# Tuning a minibinder against a bacterial UPF0102 protein

The binder covers a patch on the bacterial UPF0102 protein IMX26_04415 made of one face of a helix, a short strand and neighbouring loops. Hydrophobic side chains lie there among charged and polar ones.

Target sequence: MSYNIVLGARGEKLACKYLKHKGYKIIETNFRCKLGEIDIIAEHRDTLVFVEVKTRTGDKYGLPQEAITNHKKLKIKRTAQFYMASKHIDMQLFLFRFDCIALVLKKGSNRPEYFRHIKNIYL

Starting 63-residue minibinder: DKEKEEVRALIIKLLVLLAKDGLDDKSLKDAALEVVEYFNREGIKFTDKEVDDILKEVKEKAQ

Here is the predicted structure of the unmutated complex.
Amino acid sequence: MSYNIVLGARGEKLACKYLKHKGYKIIETNFRCKLGEIDIIAEHRDTLVFVEVKTRTGDKYGLPQEAITNHKKLKIKRTAQFYMASKHIDMQLFLFRFDCIALVLKKGSNRPEYFRHIKNIYL
Amino acid sequence: DKEKEEVRALIIKLLVLLAKDGLDDKSLKDAALEVVEYFNREGIKFTDKEVDDILKEVKEKAQ
């Protein structure tokens, strides 16, 4: 298993624990279709929340939202639309949003050096 | 069948949004086939002709 895959899995696990602690219901992780992928799909206060998890290593600054390209944003949006349709959810009638969880991990540590939950990143 | 018509309308709403966002025709057809497969597993089946009809309607609505 490559280092980047292990790092991503660690970040997603921490993000899920954080979201559960904040009262989110985790519906699904690592949803994939031909249009793209979404790291975490959760529900909070009758709102469907699509979460991108950005995990980095290292000891320096770099806001994770700067790493999300317009192409990636479009893929996440399309994938969320597909997901909602596949679950009988009319996105014109249902509340949803996109969030980012950004974290920085040291090798060998499960305590993030940096952790931000950024809500409503695409609207 | 009411349920099938509701699903058909939902599929069209999805595909119109994707088309207006600039998804190319091949990817749009691929998305249509994939979402239909999700509903097929629930017993709501669409024929190849019905998918083609959906895609024609999507192109008209997306302009």

All structures and binding changes here are computed predictions, not experimental observations. Each mutant is built from and compared with the baseline, the best design so far. Mutations always refer to the binder.

## 1. p.Asp21Glu

Q: Asp21, in binder helix 1, touches target Leu74, forms a salt bridge with Lys77 and hydrogen-bonds through its backbone to Arg78. What does p.Asp21Glu do?

A: Predicted affinity decreases, so Asp21 stays. Glutamate leaves Leu74 but adds a salt bridge to Arg78 and a hydrogen bond to Gln81. Binder Leu23 and Ala31 lose packing, which may outweigh these gains.

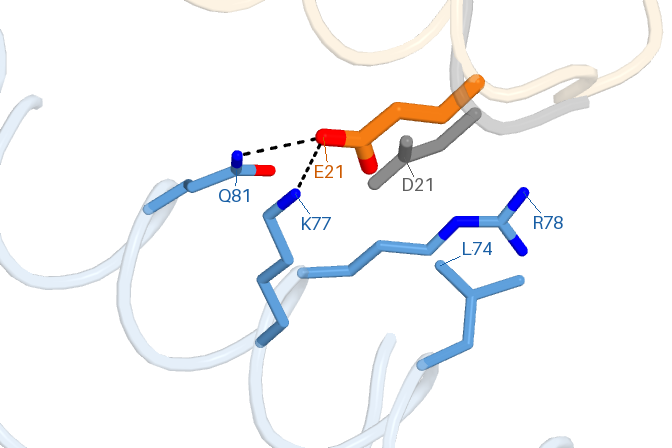
The p.Asp21Glu site, with the old side chain gray, the new one orange, and target Leu74, Lys77, Arg78 and Gln81 blue. Dashes in these pictures mark polar contacts in a single prediction; the discussion ignores those that don't recur across predictions.

## 2. p.Glu6Tyr

Q: Glu6, early in helix 1, makes no lasting contact with the target. How does p.Glu6Tyr fare?

A: It comes out ahead in the prediction and becomes the baseline. Tyrosine hydrogen-bonds to the backbone of target His88, a link that may help in this particular design.

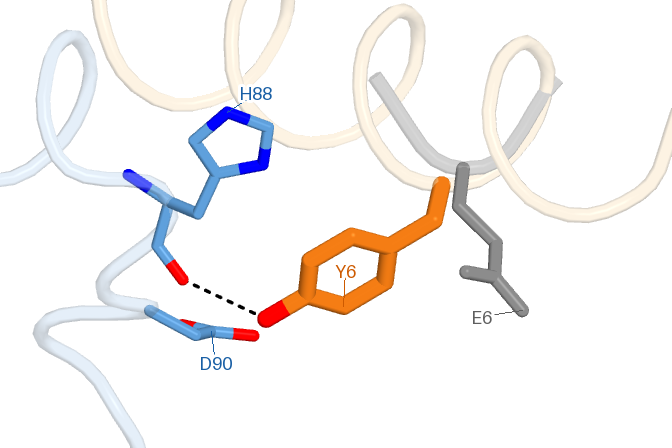
Position 6 in p.Glu6Tyr, near target His88 and Asp90.

## 3. p.Glu34Leu

Q: Glu34, in helix 2, lies against target Cys33, Lys34 and Phe82 and hydrogen-bonds to the Lys34 backbone. What follows from p.Glu34Leu?

A: It is predicted to be strongly deleterious and is dropped. No reliable binding arrangement emerges. Leucine's side chain cannot hydrogen-bond, so the target loop may lose an anchor.

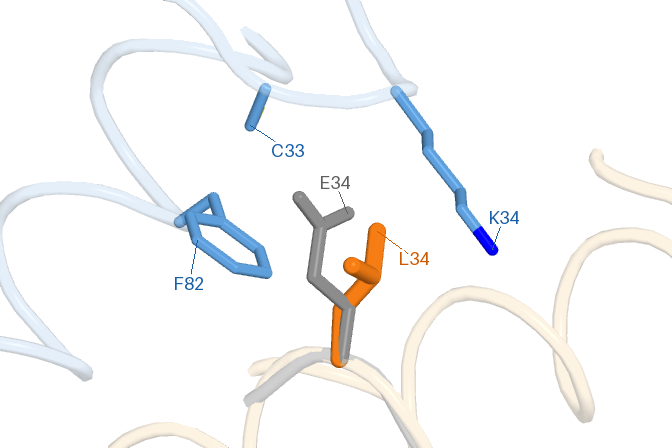
The p.Glu34Leu mutant overlaid on the baseline's pose, with target Cys33, Lys34 and Phe82.

## 4. p.Leu23Ile

Q: Leu23, in the loop between binder helices 1 and 2, rests on target Leu35. What happens with its isomer, in p.Leu23Ile?

A: Predicted affinity decreases sharply, and Leu23 stays. Isoleucine touches target Arg78 instead of Leu35. Branching nearer the backbone probably spoils the hydrophobic fit.

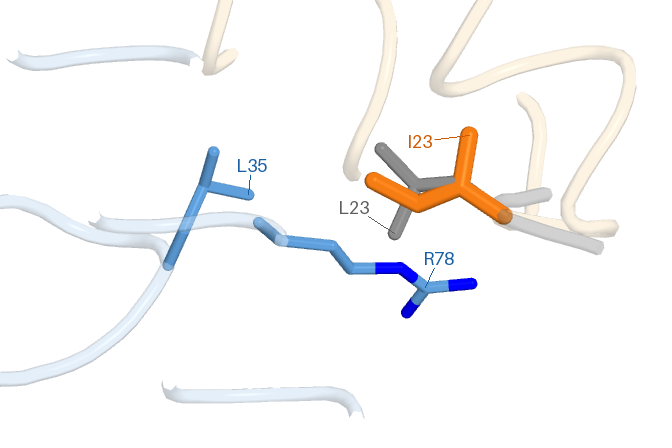
The p.Leu23Ile site beside target Leu35 and Arg78.

## 5. p.Leu10Phe

Q: Leu10, in helix 1, nestles against target His88 and Asp90. What is the effect of p.Leu10Phe?

A: This mutant comes out far behind in the prediction and is discarded. The model cannot place it with confidence, perhaps because the rigid ring is too bulky beside the target loop.

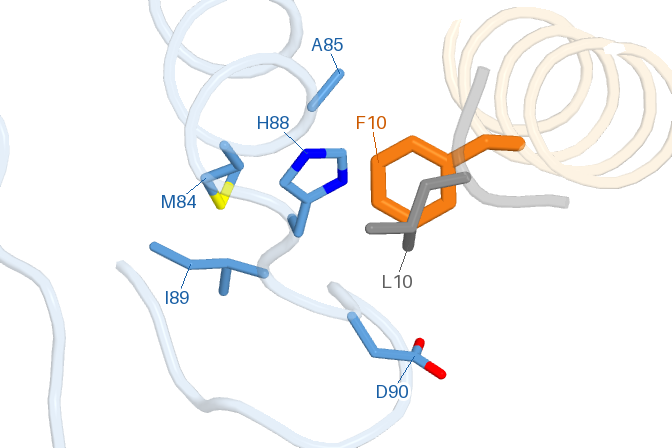
Target Met84, Ala85, His88, Ile89 and Asp90 around p.Leu10Phe.

## 6. p.Lys13His

Q: Lys13, in helix 1, forms a salt bridge with target Asp90 and a hydrogen bond with Gln92. How does p.Lys13His compare?

A: Predicted affinity decreases greatly, so Lys13 remains. The docking becomes uncertain. Histidine is shorter and mostly uncharged at neutral pH, and so is probably a poor partner for Asp90.

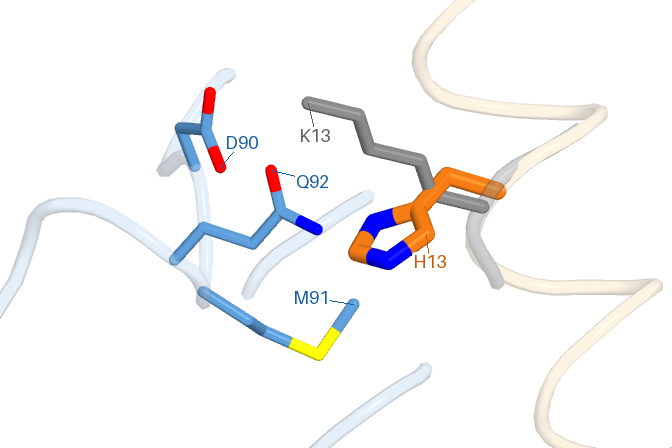
A view of p.Lys13His with target Asp90, Met91 and Gln92.

## 7. p.Glu42Asp

Q: Glu42, in helix 2, both touches and hydrogen-bonds to target His88. What comes of shortening it with p.Glu42Asp?

A: Predicted affinity increases, and Asp42 joins Tyr6 in the baseline. Aspartate keeps the hydrogen bond but loses the packing. The contacts do not explain the gain, though a shorter side chain may give up less freedom on binding.

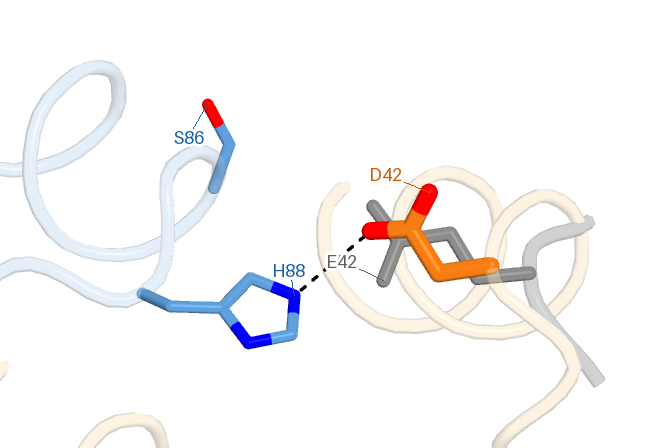
The p.Glu42Asp site near target Ser86 and His88.

## 8. p.Leu17Val

Q: Leu17, in helix 1, leans on target Met91. What does p.Leu17Val change?

A: It is predicted to be neutral, and the baseline stands. Valine still reaches Met91, suggesting that leucine's extra carbon contributes little.

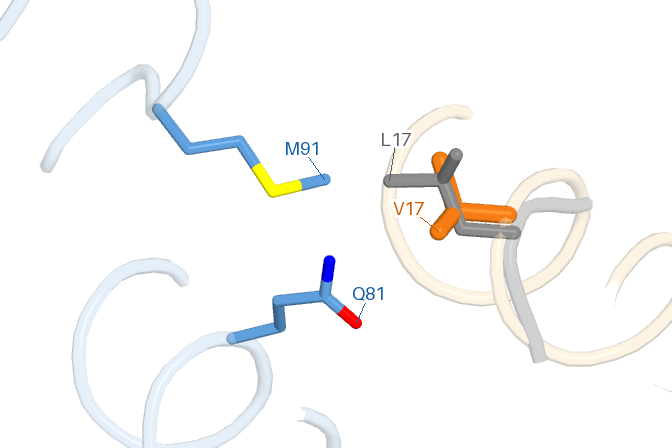
Target Gln81 and Met91 beside p.Leu17Val.

## 9. p.Leu17Asn + p.Leu23Phe + p.Asp42Glu

Q: Binder Leu17 touches target Met91, Leu23 touches Leu35, and Asp42 hydrogen-bonds to His88. How does p.Leu17Asn + p.Leu23Phe + p.Asp42Glu fare?

A: The combination comes out behind in the prediction and is set aside. Asn17 only grazes target Gln81 and Met91, Phe23 meets Leu35 and Arg78, and Glu42 keeps the His88 bond. Binder Asp21 shifts its salt bridge from Lys77 to Arg78. Undoing the earlier gain at position 42 may contribute, but the three effects cannot be separated.

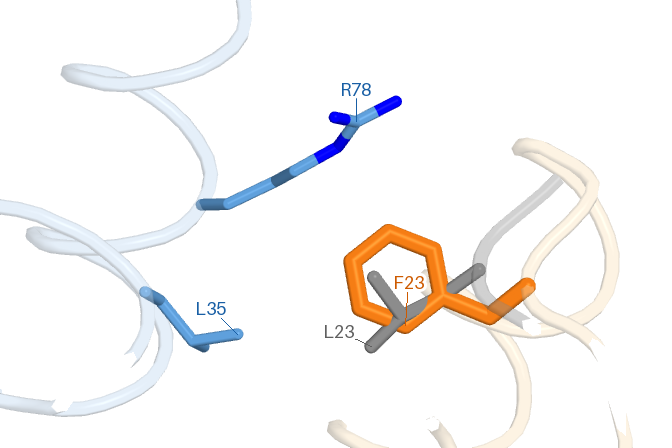
The p.Leu23Phe mutation with target Leu35 and Arg78.

## 10. p.Tyr6Arg + p.Leu17Asn + p.Tyr38Arg

Q: Binder Tyr6 bonds to the target's His88 backbone, Leu17 touches Met91, and Tyr38, in helix 2, covers Phe31, Phe82 and Ser86. What does p.Tyr6Arg + p.Leu17Asn + p.Tyr38Arg do?

A: The set is predicted to be beneficial, and all three mutations enter the baseline. Arg6 keeps the His88 bond, and Asn17 trades Met91 for a hydrogen bond to target Gln81. Arg38 leaves Ser86 but stays on both phenylalanines and bonds to the target's Arg32 backbone. Arginine's long stem and polar tip plausibly suit this aromatic patch beside a strand, although no single mutation can be credited.

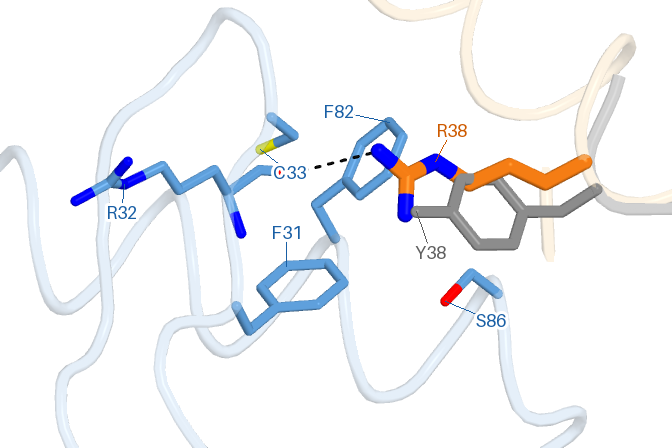
The p.Tyr38Arg mutation among target Phe31, Arg32, Cys33, Phe82 and Ser86.

## 11. p.Arg6Tyr

Q: Binder Arg6 now hydrogen-bonds to the backbone of target His88. What happens on reverting it with p.Arg6Tyr?

A: Predicted affinity is about the same, so Arg6 stays. Tyrosine makes the same bond. The previous gain therefore seems to come from position 17, position 38 or both.

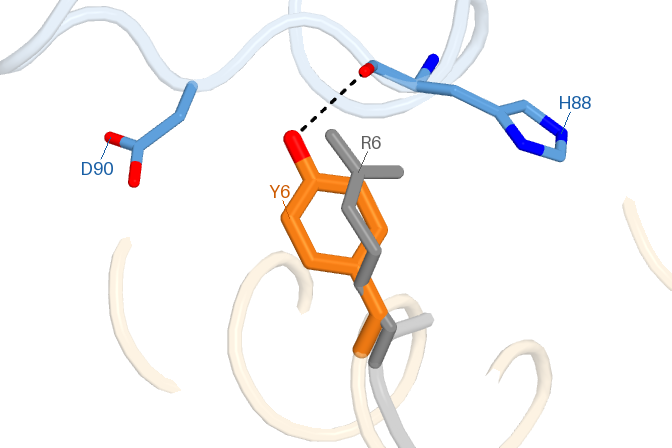
Position 6 in p.Arg6Tyr, with target His88 and Asp90.

## 12. p.Arg6Glu

Q: What if the same Arg6, bonded to target His88, returns to its starting identity through p.Arg6Glu?

A: This too is predicted to be neutral and is not kept. Glutamate merely brushes His88, while binder Val7 gains a contact with it. The hydrogen bond appears dispensable in this baseline, although replacing Glu6 helped earlier; a mutation's value can depend on the rest of the design.

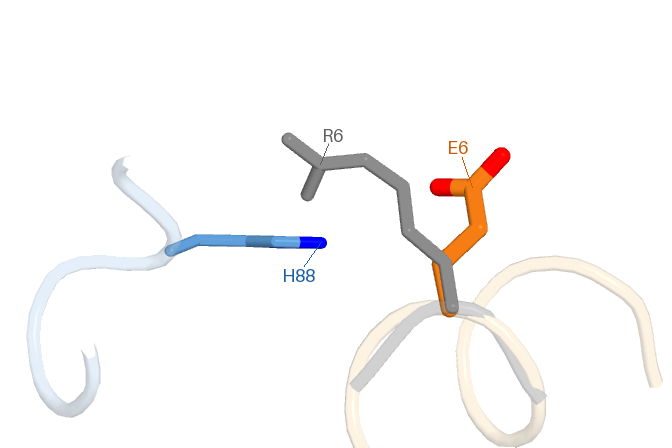
The p.Arg6Glu site next to target His88.

## 13. p.Arg6Lys + p.Asp21Ser + p.Glu34Lys

Q: Binder Arg6 bonds to target His88, Asp21 to Lys77 and Arg78, and Glu34 to the Lys34 backbone. What results from p.Arg6Lys + p.Asp21Ser + p.Glu34Lys?

A: Predicted affinity decreases steeply, and the baseline is unchanged. No dependable complex is modelled. Two acids facing a positively charged surface are gone, and the new lysine at position 34 may repel target Lys34. That makes positions 21 and 34 likely causes, though neither is isolated here.

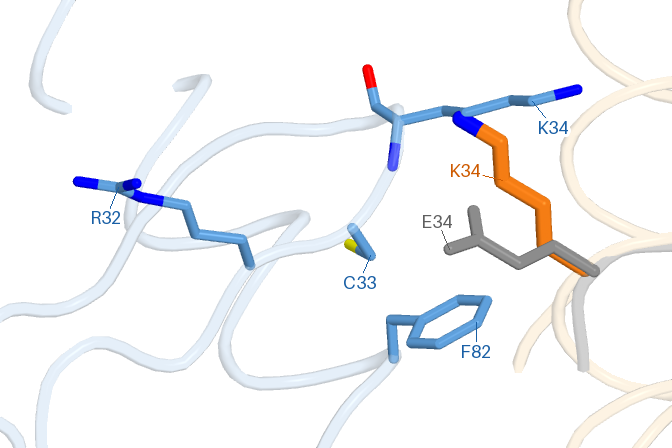
The p.Glu34Lys mutation overlaid on the baseline's pose, with target Arg32, Cys33, Lys34 and Phe82.

## 14. p.Asp21Gln

Q: Binder Asp21 has its salt bridge to target Lys77 and its backbone bond to Arg78. How does p.Asp21Gln compare?

A: It comes out level in the prediction, and Asp21 stays. Glutamine loses the salt bridge but keeps the backbone bond, packs against Leu74 and Arg78, and adds hydrogen bonds to Arg78 and Gln81. These may compensate for the charge. Glutamine is as long as glutamate, so length alone seems not to explain the first mutant's result.

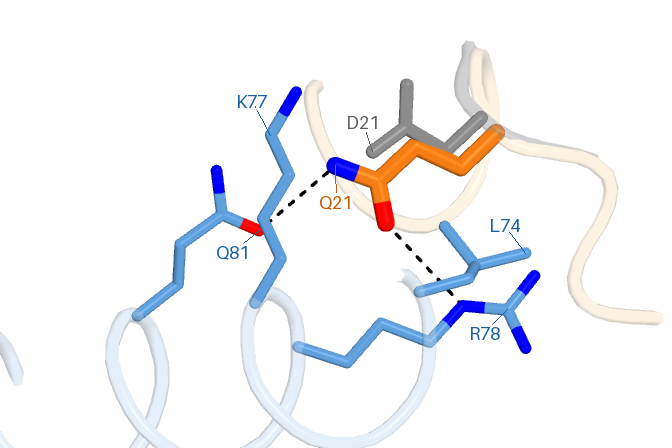
Target Leu74, Lys77, Arg78 and Gln81 around p.Asp21Gln.

## 15. p.Glu3Thr

Q: Glu3, near the start of helix 1, makes only glancing contact with target His88. What does p.Glu3Thr do?

A: Predicted affinity hardly moves, and Glu3 remains. Threonine has no persistent target contact, so there was probably little to lose at this edge.

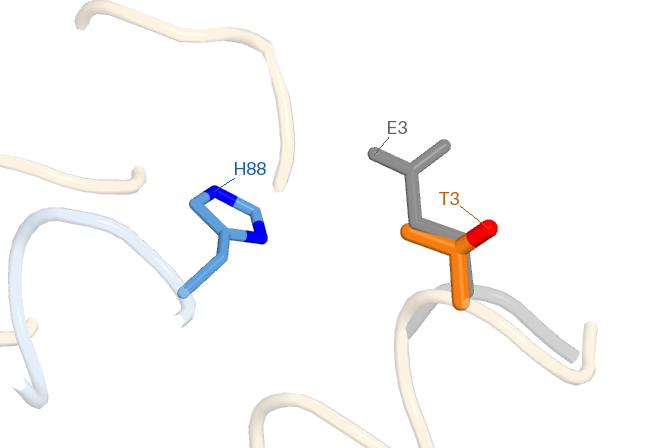
The p.Glu3Thr site and target His88.

## 16. p.Lys13Arg

Q: Binder Lys13 pairs with target Asp90 and now rests against Gln92. What follows from p.Lys13Arg?

A: The swap is predicted to be neutral and is not adopted. Arginine preserves both contacts and adds a hydrogen bond to Gln92. Taken with the histidine mutant, this suggests that reach and positive charge are what count.

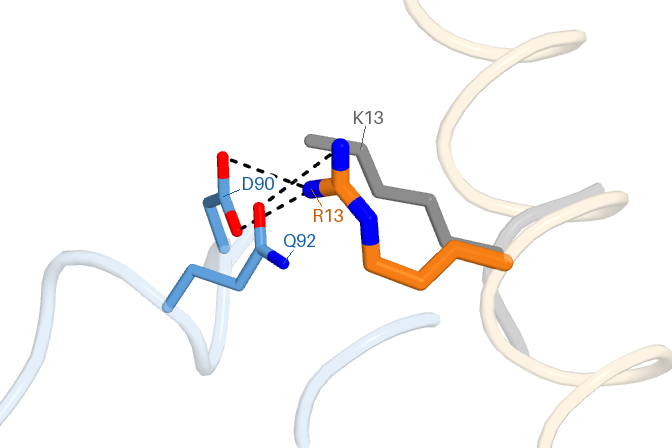
A view of p.Lys13Arg with target Asp90 and Gln92.

## 17. p.Phe39Tyr

Q: Phe39, in helix 2, sits against target Ala85, Ser86 and His88. What is the effect of p.Phe39Tyr?

A: Predicted affinity is essentially unchanged, so Phe39 stays. Tyrosine keeps the packing and hydrogen-bonds to the backbones of Ala85 and His88. The cost of taking its hydroxyl out of water may cancel that benefit.

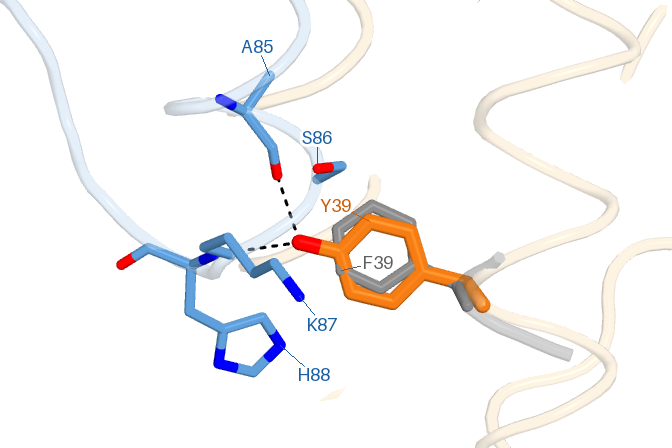
The p.Phe39Tyr site with target Ala85, Ser86, Lys87 and His88.

## The resulting design

The best design is mutant 10, which differs from the start by p.Glu6Arg + p.Leu17Asn + p.Tyr38Arg + p.Glu42Asp. It comes out far ahead of the start in the prediction, with a confidently modelled interface.

Final sequence: DKEKERVRALIIKLLVNLAKDGLDDKSLKDAALEVVERFNRDGIKFTDKEVDDILKEVKEKAQ

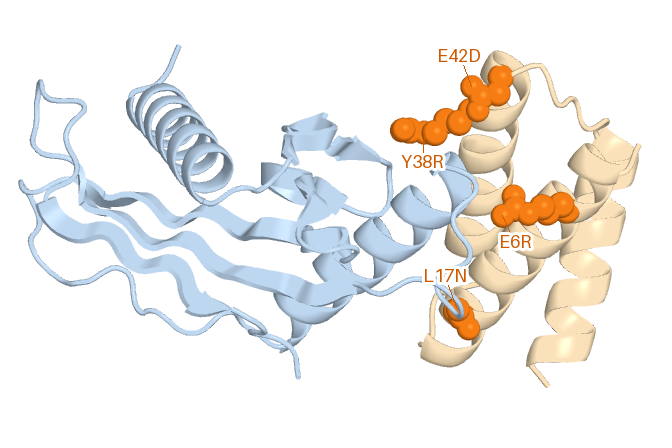
The final complex, with the target pale blue, the binder pale orange and the side chains that differ from the start as orange spheres.

## What the predictions favor

The modelled interface has a hydrophobic centre. Binder Leu14, Val35 and Phe39 cover the target helix around Phe82, Ala85 and Ser86, while Leu18 and Leu23 meet Leu35 and Arg78. Positions 14, 18 and 35 are untested. The predictions favor leucine at 10 and 23 and accept either phenylalanine or tyrosine at 39.

Around that centre, they favor a long, positive side chain at binder position 13 for target Asp90, aspartate or glutamine at 21 near Lys77 and Arg78, and glutamate at 34 for the Lys34 backbone. Asn17 and Arg38 are favored together, reaching target Gln81 and the Arg32 backbone. Aspartate is preferred to glutamate at 42, although it is not among the final model's listed contacts. Positions 3 and 6 look tolerant in the final design.

The predictions argue against phenylalanine at binder position 10, histidine at 13, glutamate at 21, isoleucine at 23 and leucine at 34, and against stripping the acids at 21 and 34 together. Extra hydrogen bonds alone do not reliably raise predicted affinity.